The target is phosphatidylethanolamine-binding protein: MALRITSPDFSDGEVIPKKFTCDAQDVSPKLEWKGPPANTESFALIMDDPDAPGGTWVHWVLYDVPADGRELPEKLPSQEQLASGSRQGRNDFGKIGYGGPCPPPGKPHRYFFKLYALDTKLNLKPGVTKADLERTMKSHIVAQAELVGKYGR

The starting binder is a 92-residue helical miniprotein: SEEERKRKILQALRNLKEVLEAVIEILPEDIRKKGREIIKIIEEWIKNGDGKGKELYERIKEKVEELLELLKPYKKRAAYVLHHFRKFLELN

A model of the two together, with the target as the first chain:
């Protein structure tokens, strides 16, 4: 079984509901996954938008998600340390945790929820960015999957 | 190197220009006019910036700060401008 990530709130390639965007509550969607390799010790997740003006915009950075985790509940708090043991980094809005789609008016943007299974816990310090996470996890990735949502204003 | 720094500055200016074009499109005319003013200064730098970089830097800095003030009611759009403005400032 290959690693696979889904959401009960939208299908791969389909529209992200307004609830999870700047046009409404701007809370994180529920995510679920299955099929991680047996040597998985943690997960990381990066949500980003490569279609943003001026270059890729990072919406969400998570790491140290527990190895036995199979989901992220809706509306994760904007905290560096979560009760589950998971940690969140800094997004390109300058905030910790999730920042939803908020594209300028025009063509819909693609939002990639990239899930990584890692053979270690990272234990990174607060303030981690996508760049910090990618650099640290590079040699530890044992599987990856993505879910793509679209949103246009 | 100095040539590498100059290339990064030009790329940051192109990124900032792209952001301005995208985020001001449907906003009130005073905001759009300010954004177009900044875009013209960026275009001048990209085309003929040699020897005038400090002058153009100060003009862009002043005008972007004015634009950010006008964008206060539009926090998410302001974030795009601010993010790329900070990257530009770090190189200068």
């Amino acid at each position: 079984m290959a690693l696979r990530i889904t959401s009960p709130d939208f299908s791969d390639g389909e529209v992200i509901p307004k609830k999870f965007t700047c046009d409404a509550q701007d809370v994180s969607p529920k995510l679920e996954w299955k099929g991680p390799p047996a040597n998985t010790e943690s997960f990381a997740l990066i949500m980003d938008d490569p279609d943003a003006p001026g270059g890729t915009w990072v919406h969400w950075v998570l790491y140290d998600v527990p190895a036995d985790g199979r989901e992220l509940p809706e509306k994760l708090p904007s905290q560096e340390q979560l009760a589950s043991g998971s940690r969140q980094g800094r997004n390109d809005f300058g905030k910790i945790g999730y920042g939803g789609p908020c594209p300028p008016p025009g063509k819909p943007h693609r939002y990639f929820f990239k899930l990584y299974a890692l053979d270690t816990k990272l234990n990174l310090k607060p303030g981690v960015t996508k760049a910090d996470l990618e650099r640290t996890m590079k040699s530890h990735i044992v599987a990856q999957a993505e879910l793509v949502g679209k949103y246009g204003r | 190197s100095e040539e590498e720094r100059k290339r990064k500055i030009l790329q940051a200016l192109r990124n900032l220009k792209e952001v301005l074009e995208a985020v001001i499109e449907i906003l009130p005319e005073d905001i759009r006019k300010k954004g177009r003013e900044i875009i013209k200064i960026i275009e001048e730098w990209i085309k003929n910036g040699d020897g005038k970089g400090k002058e153009l830097y100060e003009r862009i800095k002043e005008k972007v700060e004015e634009l950010l003030e006008l964008l206060k009611p539009y926090k998410k759009r302001a974030a795009y401008v601010l993010h790329h403005f900070r990257k530009f400032l770090e190189l200068n």

The target site combines W57, on a strand, with loops carrying P53 and G54, D92 and F93, C22 and D26, and the proline-rich stretch from C102 to P105. Binder helix 1 lies along P53 and G54, while helix 4 covers W57 and reaches D26.

All structures and binding effects here are computational estimates that only experiments could confirm. Each candidate is compared with the baseline, the best design so far, and every swap is in the binder.

## Candidate 1

K75E with Y80R is predicted to be harmful. Binder Y80 rests on target W57 and P104 and hydrogen-bonds to the C102 backbone. Arginine keeps the bond and the W57 contact but loses P104, and helix 1 gives up some packing on P53. The new E75 only grazes target K95.

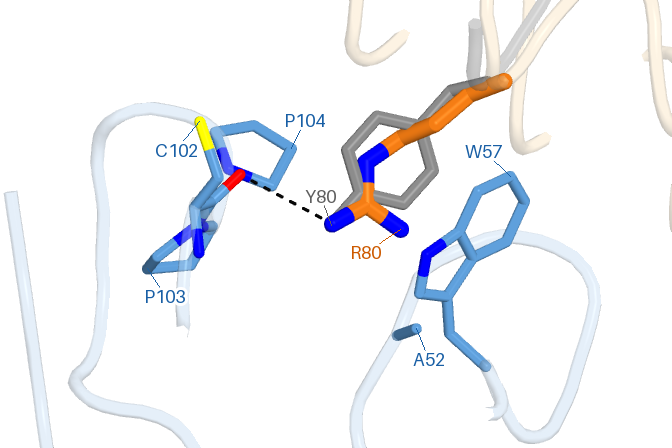
Y80R, with the old side chain in gray, the new in orange, and target residues including W57, C102 and P104 in blue. Here and below, any dashes link polar atoms that lie close in one sampled model; the text follows the consensus of the predictions, so the two can differ.

## Candidate 2

E18D with Y80R is far inferior by the score. No reliable pose emerges, so the new contacts are unknown. The swaps shorten a side chain lying on target P53 and remove the ring beside W57, perhaps loosening both helices at once.

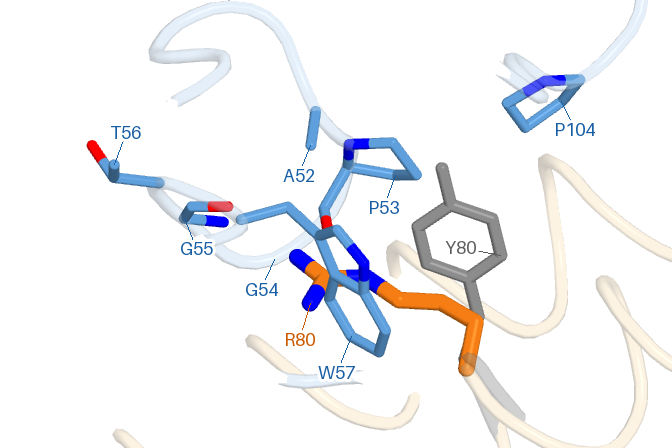
Y80R laid onto the baseline pose, near target P53, W57 and P104.

## Candidate 3

Pairing E18D with K76R is predicted to be harmful. The shorter D18 only brushes target P53 and G54. R76 gains a hydrogen bond to the target's C22 backbone but lacks lysine's salt bridge to D26 and its packing on F93. Conserving charge does not guarantee conserving contacts.

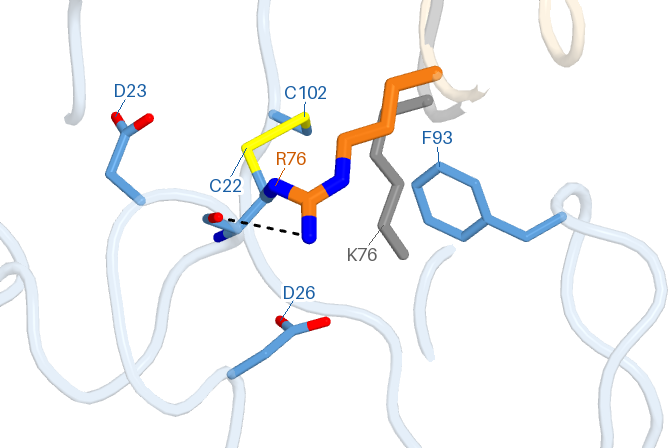
K76R beside target C22, D26, F93 and C102.

## Candidate 4

V23Y with L27Y is superior by the score. Valine in helix 1 scarcely reaches target P104, whereas tyrosine lies against P53, P103 and P104 and hydrogen-bonds to the C102 backbone. Binder A79 and Y80 also gain contact with target F93. Loop position 27 makes no lasting contact in either form, so better filling among the prolines is the likelier cause. Both swaps enter the baseline.

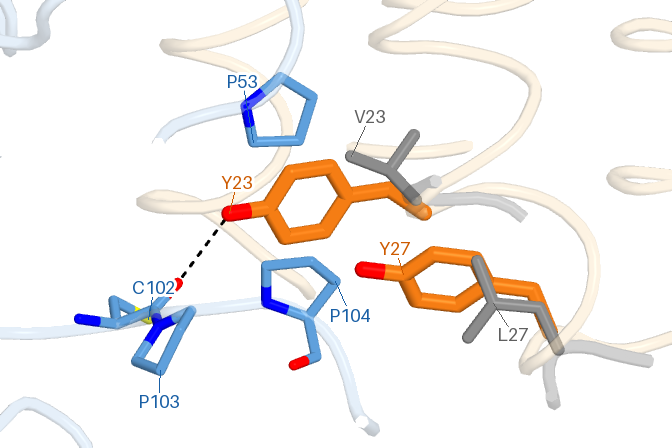
V23Y and L27Y, with target P53, C102, P103 and P104.

## Candidate 5

Together, I26S and K75E are predicted to be helpful. Serine in the binder loop still touches target P105. On helix 4, a lysine with no steady partner becomes a glutamate that forms a salt bridge with target K95. Complementary charge may explain the gain, though neither swap is tested alone. Both are carried forward.

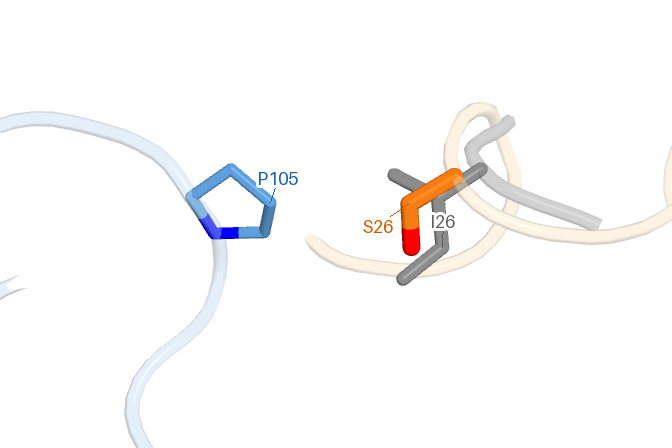
I26S beside target P105.

## Candidate 6

H83A with H84S is predicted to be very harmful. Binder H83 lies against target W57 and D92, and H84 against G54. Their small replacements both touch W57, but no longer reach D92 or G54. Salt bridges to target K95 and D26 disappear, although binder K87 finds D92. The histidines' bulk may help seat helix 4.

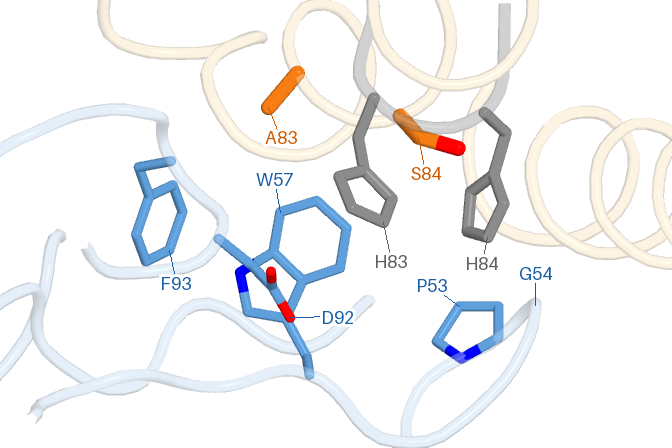
H83A and H84S near target G54, W57, D92 and F93.

## Candidate 7

By the score, K76R with Y80R is far inferior. In the baseline, Y80 now rests on target W57 and F93, while K76 pairs with D26. The candidate cannot be placed with confidence, so disruption of these anchors is only an inference.

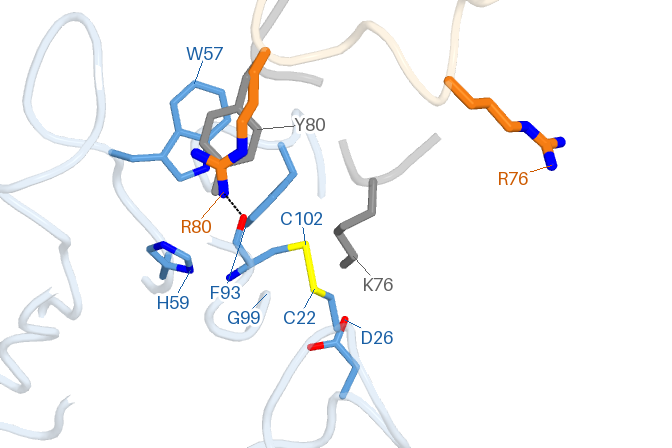
K76R and Y80R with target D26, W57, F93 and C102.

## Candidate 8

E2I with Y80R is predicted to be strongly harmful. The binding pose is again uncertain. Because binder E2 has no steady contact with the target, suspicion falls on placing a flexible, charged arginine against target W57 and F93.

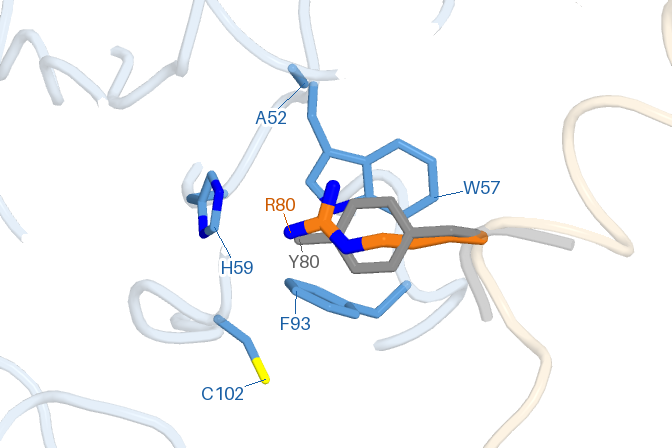
Y80R near target W57, H59 and F93.

## Candidate 9

On the current baseline, E18D with K76R is far inferior by the score. Binder E18 now hydrogen-bonds to the target's G54 backbone as well as touching P53, so shortening it may cost more than before. With no dependable pose, the fate of that bond and of the K76 salt bridge is unknown.

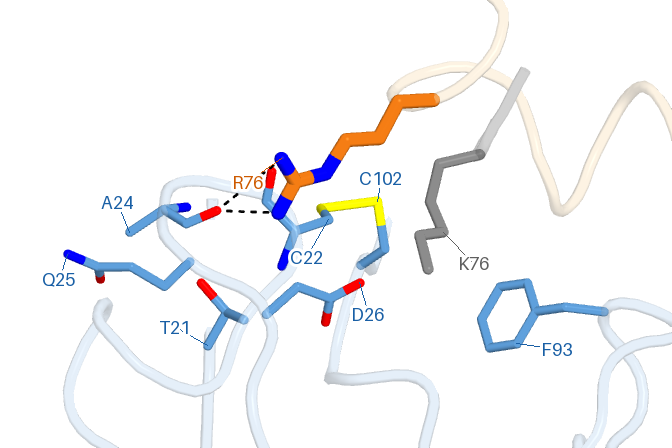
K76R among target C22, D26, F93 and C102.

## Candidate 10

Combining E18D and Y80R is predicted to be very harmful. As in candidate 2, no convincing complex results. The pair plausibly weakens both helix 1's hold on target P53 and G54 and helix 4's hold on W57 and F93.

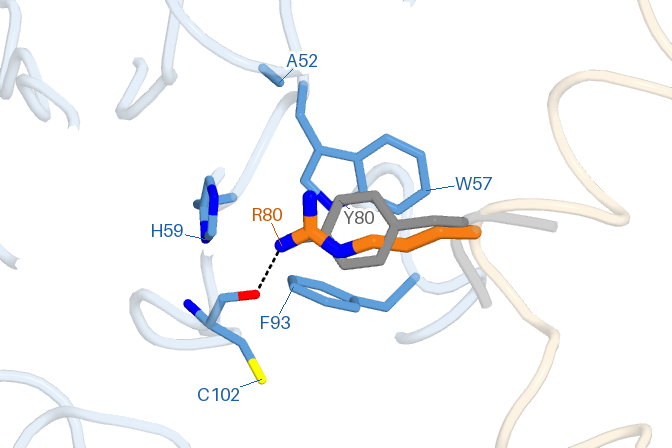
Y80R beside target W57, F93 and C102.

## Candidate 11

Y23M with E75P is predicted to be helpful. Flexible, nonpolar methionine keeps the packing on target P53 and P104 but gives up P103 and the hydrogen bond to C102, whose backbone now bonds to binder R77. Proline forfeits the salt bridge to target K95, so that pairing appears dispensable. The contacts do not fully explain the gain. Both swaps join the baseline.

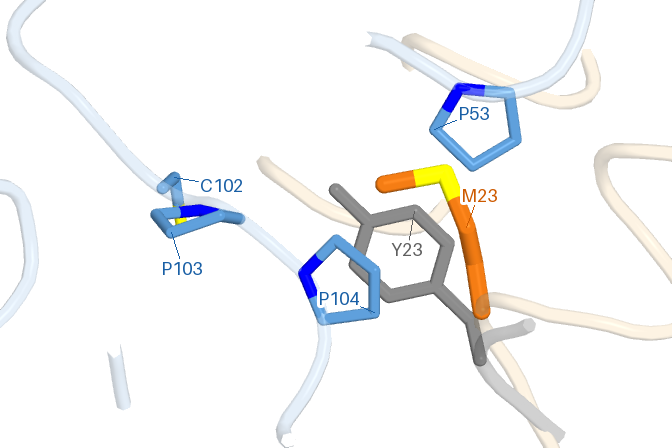
Y23M among target P53, C102, P103 and P104.

## Candidate 12

Against this new baseline, E18D with Y80R is far inferior by the score. D18 keeps target P53 but loses the G54 hydrogen bond, and R80 keeps W57 but loses F93. The disturbance spreads along helix 1, where V19 leaves target P53 and M23 leaves both its prolines.

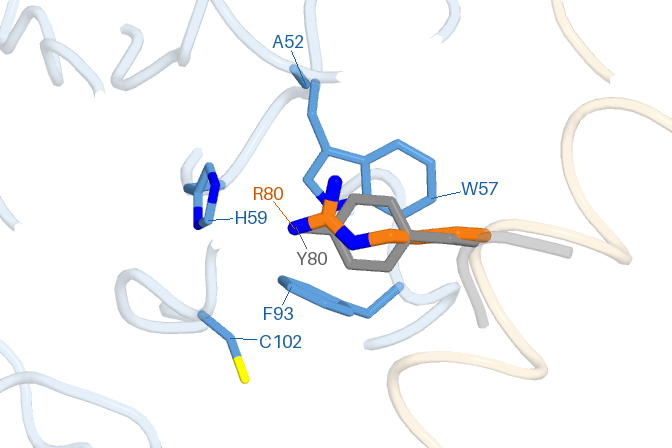
Y80R with target A52, W57 and F93.

## Candidate 13

N48D with Y80R is predicted to be severely harmful. Position 48, on helix 2, has no steady target contact before or after. R80 again loses target F93, and binder V19 and M23 lose their proline packing. Since this happens with E18 intact, arginine is the probable common cause.

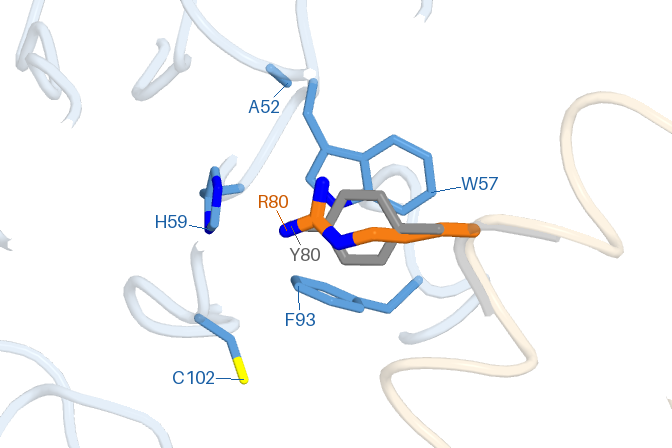
Y80R alongside target W57, H59 and F93.

## Candidate 14

S26I with R77K proves far inferior by the score. Locally the swaps look attractive: isoleucine meets target P105 more fully, and lysine hydrogen-bonds to the P103 backbone as well as C102, while staying near the like charge of R153. However, binder M23 loses target P53 and P104, and binder K76 loses C22. That lost packing may outweigh the gains.

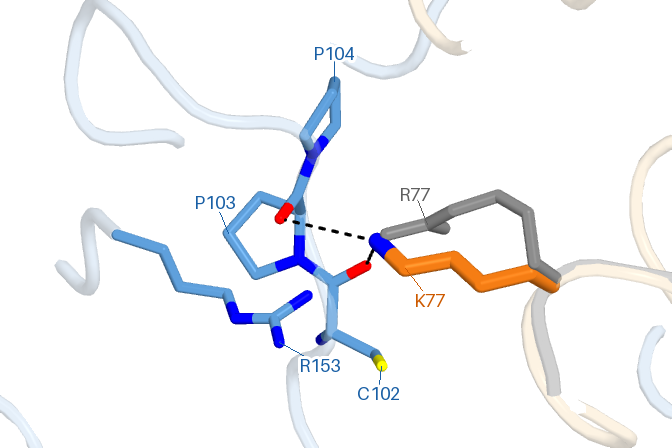
R77K near target C102, P103, P104 and R153.

## Candidate 15

Applied to this baseline, K76R and Y80R are predicted to be very harmful. R76 retains the salt bridge to target D26 and adds a hydrogen bond to the G100 backbone. Yet R80 loses target F93, and binder V19 and M23 come away from the prolines, echoing candidates 12 and 13.

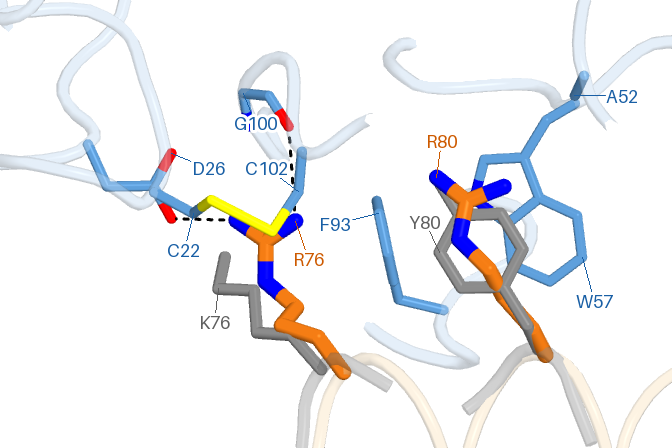
K76R and Y80R with target D26, W57, F93 and G100.

## Candidate 16

The score rates E18K with H84L far inferior. Both original side chains touch target G54. One swap reverses a charge and the other replaces a polar ring with a branched hydrocarbon. Either could upset the fit against this loop, but there is no trustworthy pose to show how.

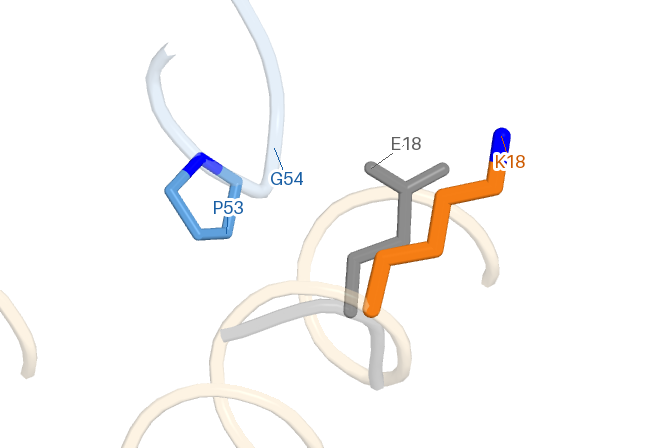
E18K laid onto the baseline pose, beside target P53 and G54.

## Candidate 17

A22Q with Y80W is predicted to be highly harmful. Glutamine still touches target P53. Tryptophan keeps W57 but trades F93 for P53 and P104, the same prolines that binder M23 now loses. The larger side chains may crowd methionine out, which suggests that aromatic character alone is not enough.

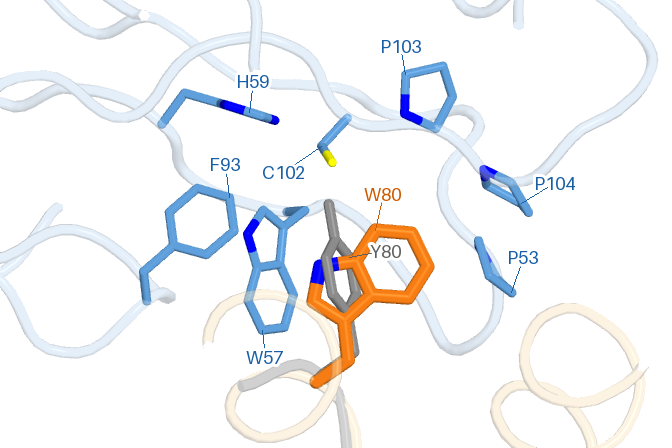
Y80W among target P53, W57, F93 and P104.

## The final design

Candidate 11 is the best overall, and far superior to the start by the score. It carries V23M, I26S, L27Y and K75P, and its interface is predicted with confidence.

Its sequence is: SEEERKRKILQALRNLKEVLEAMIESYPEDIRKKGREIIKIIEEWIKNGDGKGKELYERIKEKVEELLELLKPYPKRAAYVLHHFRKFLELN

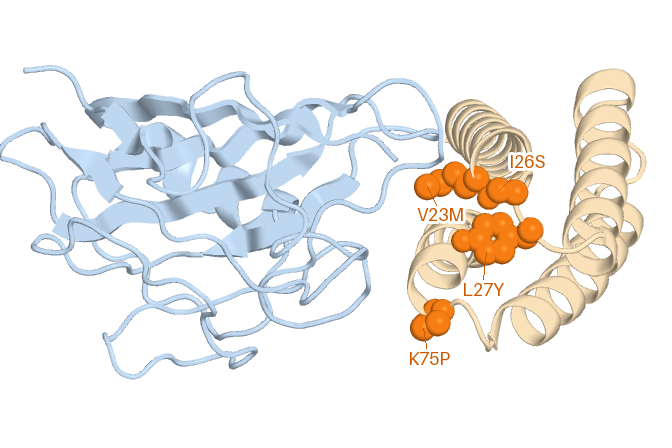
The final complex, with the target in pale blue, the binder in pale orange, and side chains that differ from the start as orange spheres.

## What the target wants

On binder helix 1, the predictions favor a sizeable, largely nonpolar side chain at position 23, methionine in the best design, reaching target P53 and P104. V19 and the small A22 add packing on P53, while N15 and E18 hydrogen-bond to the G54 backbone.

On helix 4, they favor tyrosine at 80 against target W57 and F93, lysine at 76 paired with D26, arginine at 77 bonded to the C102 backbone, and histidines at 83 and 84 covering W57, D92 and G54. Position 75 appears more tolerant.

The predictions disfavor designs with arginine or tryptophan at 80, arginine at 76, aspartate or lysine at 18, or small residues replacing both histidines. Because the swaps come in pairs, each individual preference is an inference, best supported for avoiding Y80R. In these models, an added hydrogen bond does not make up for losing the packing on the target's prolines.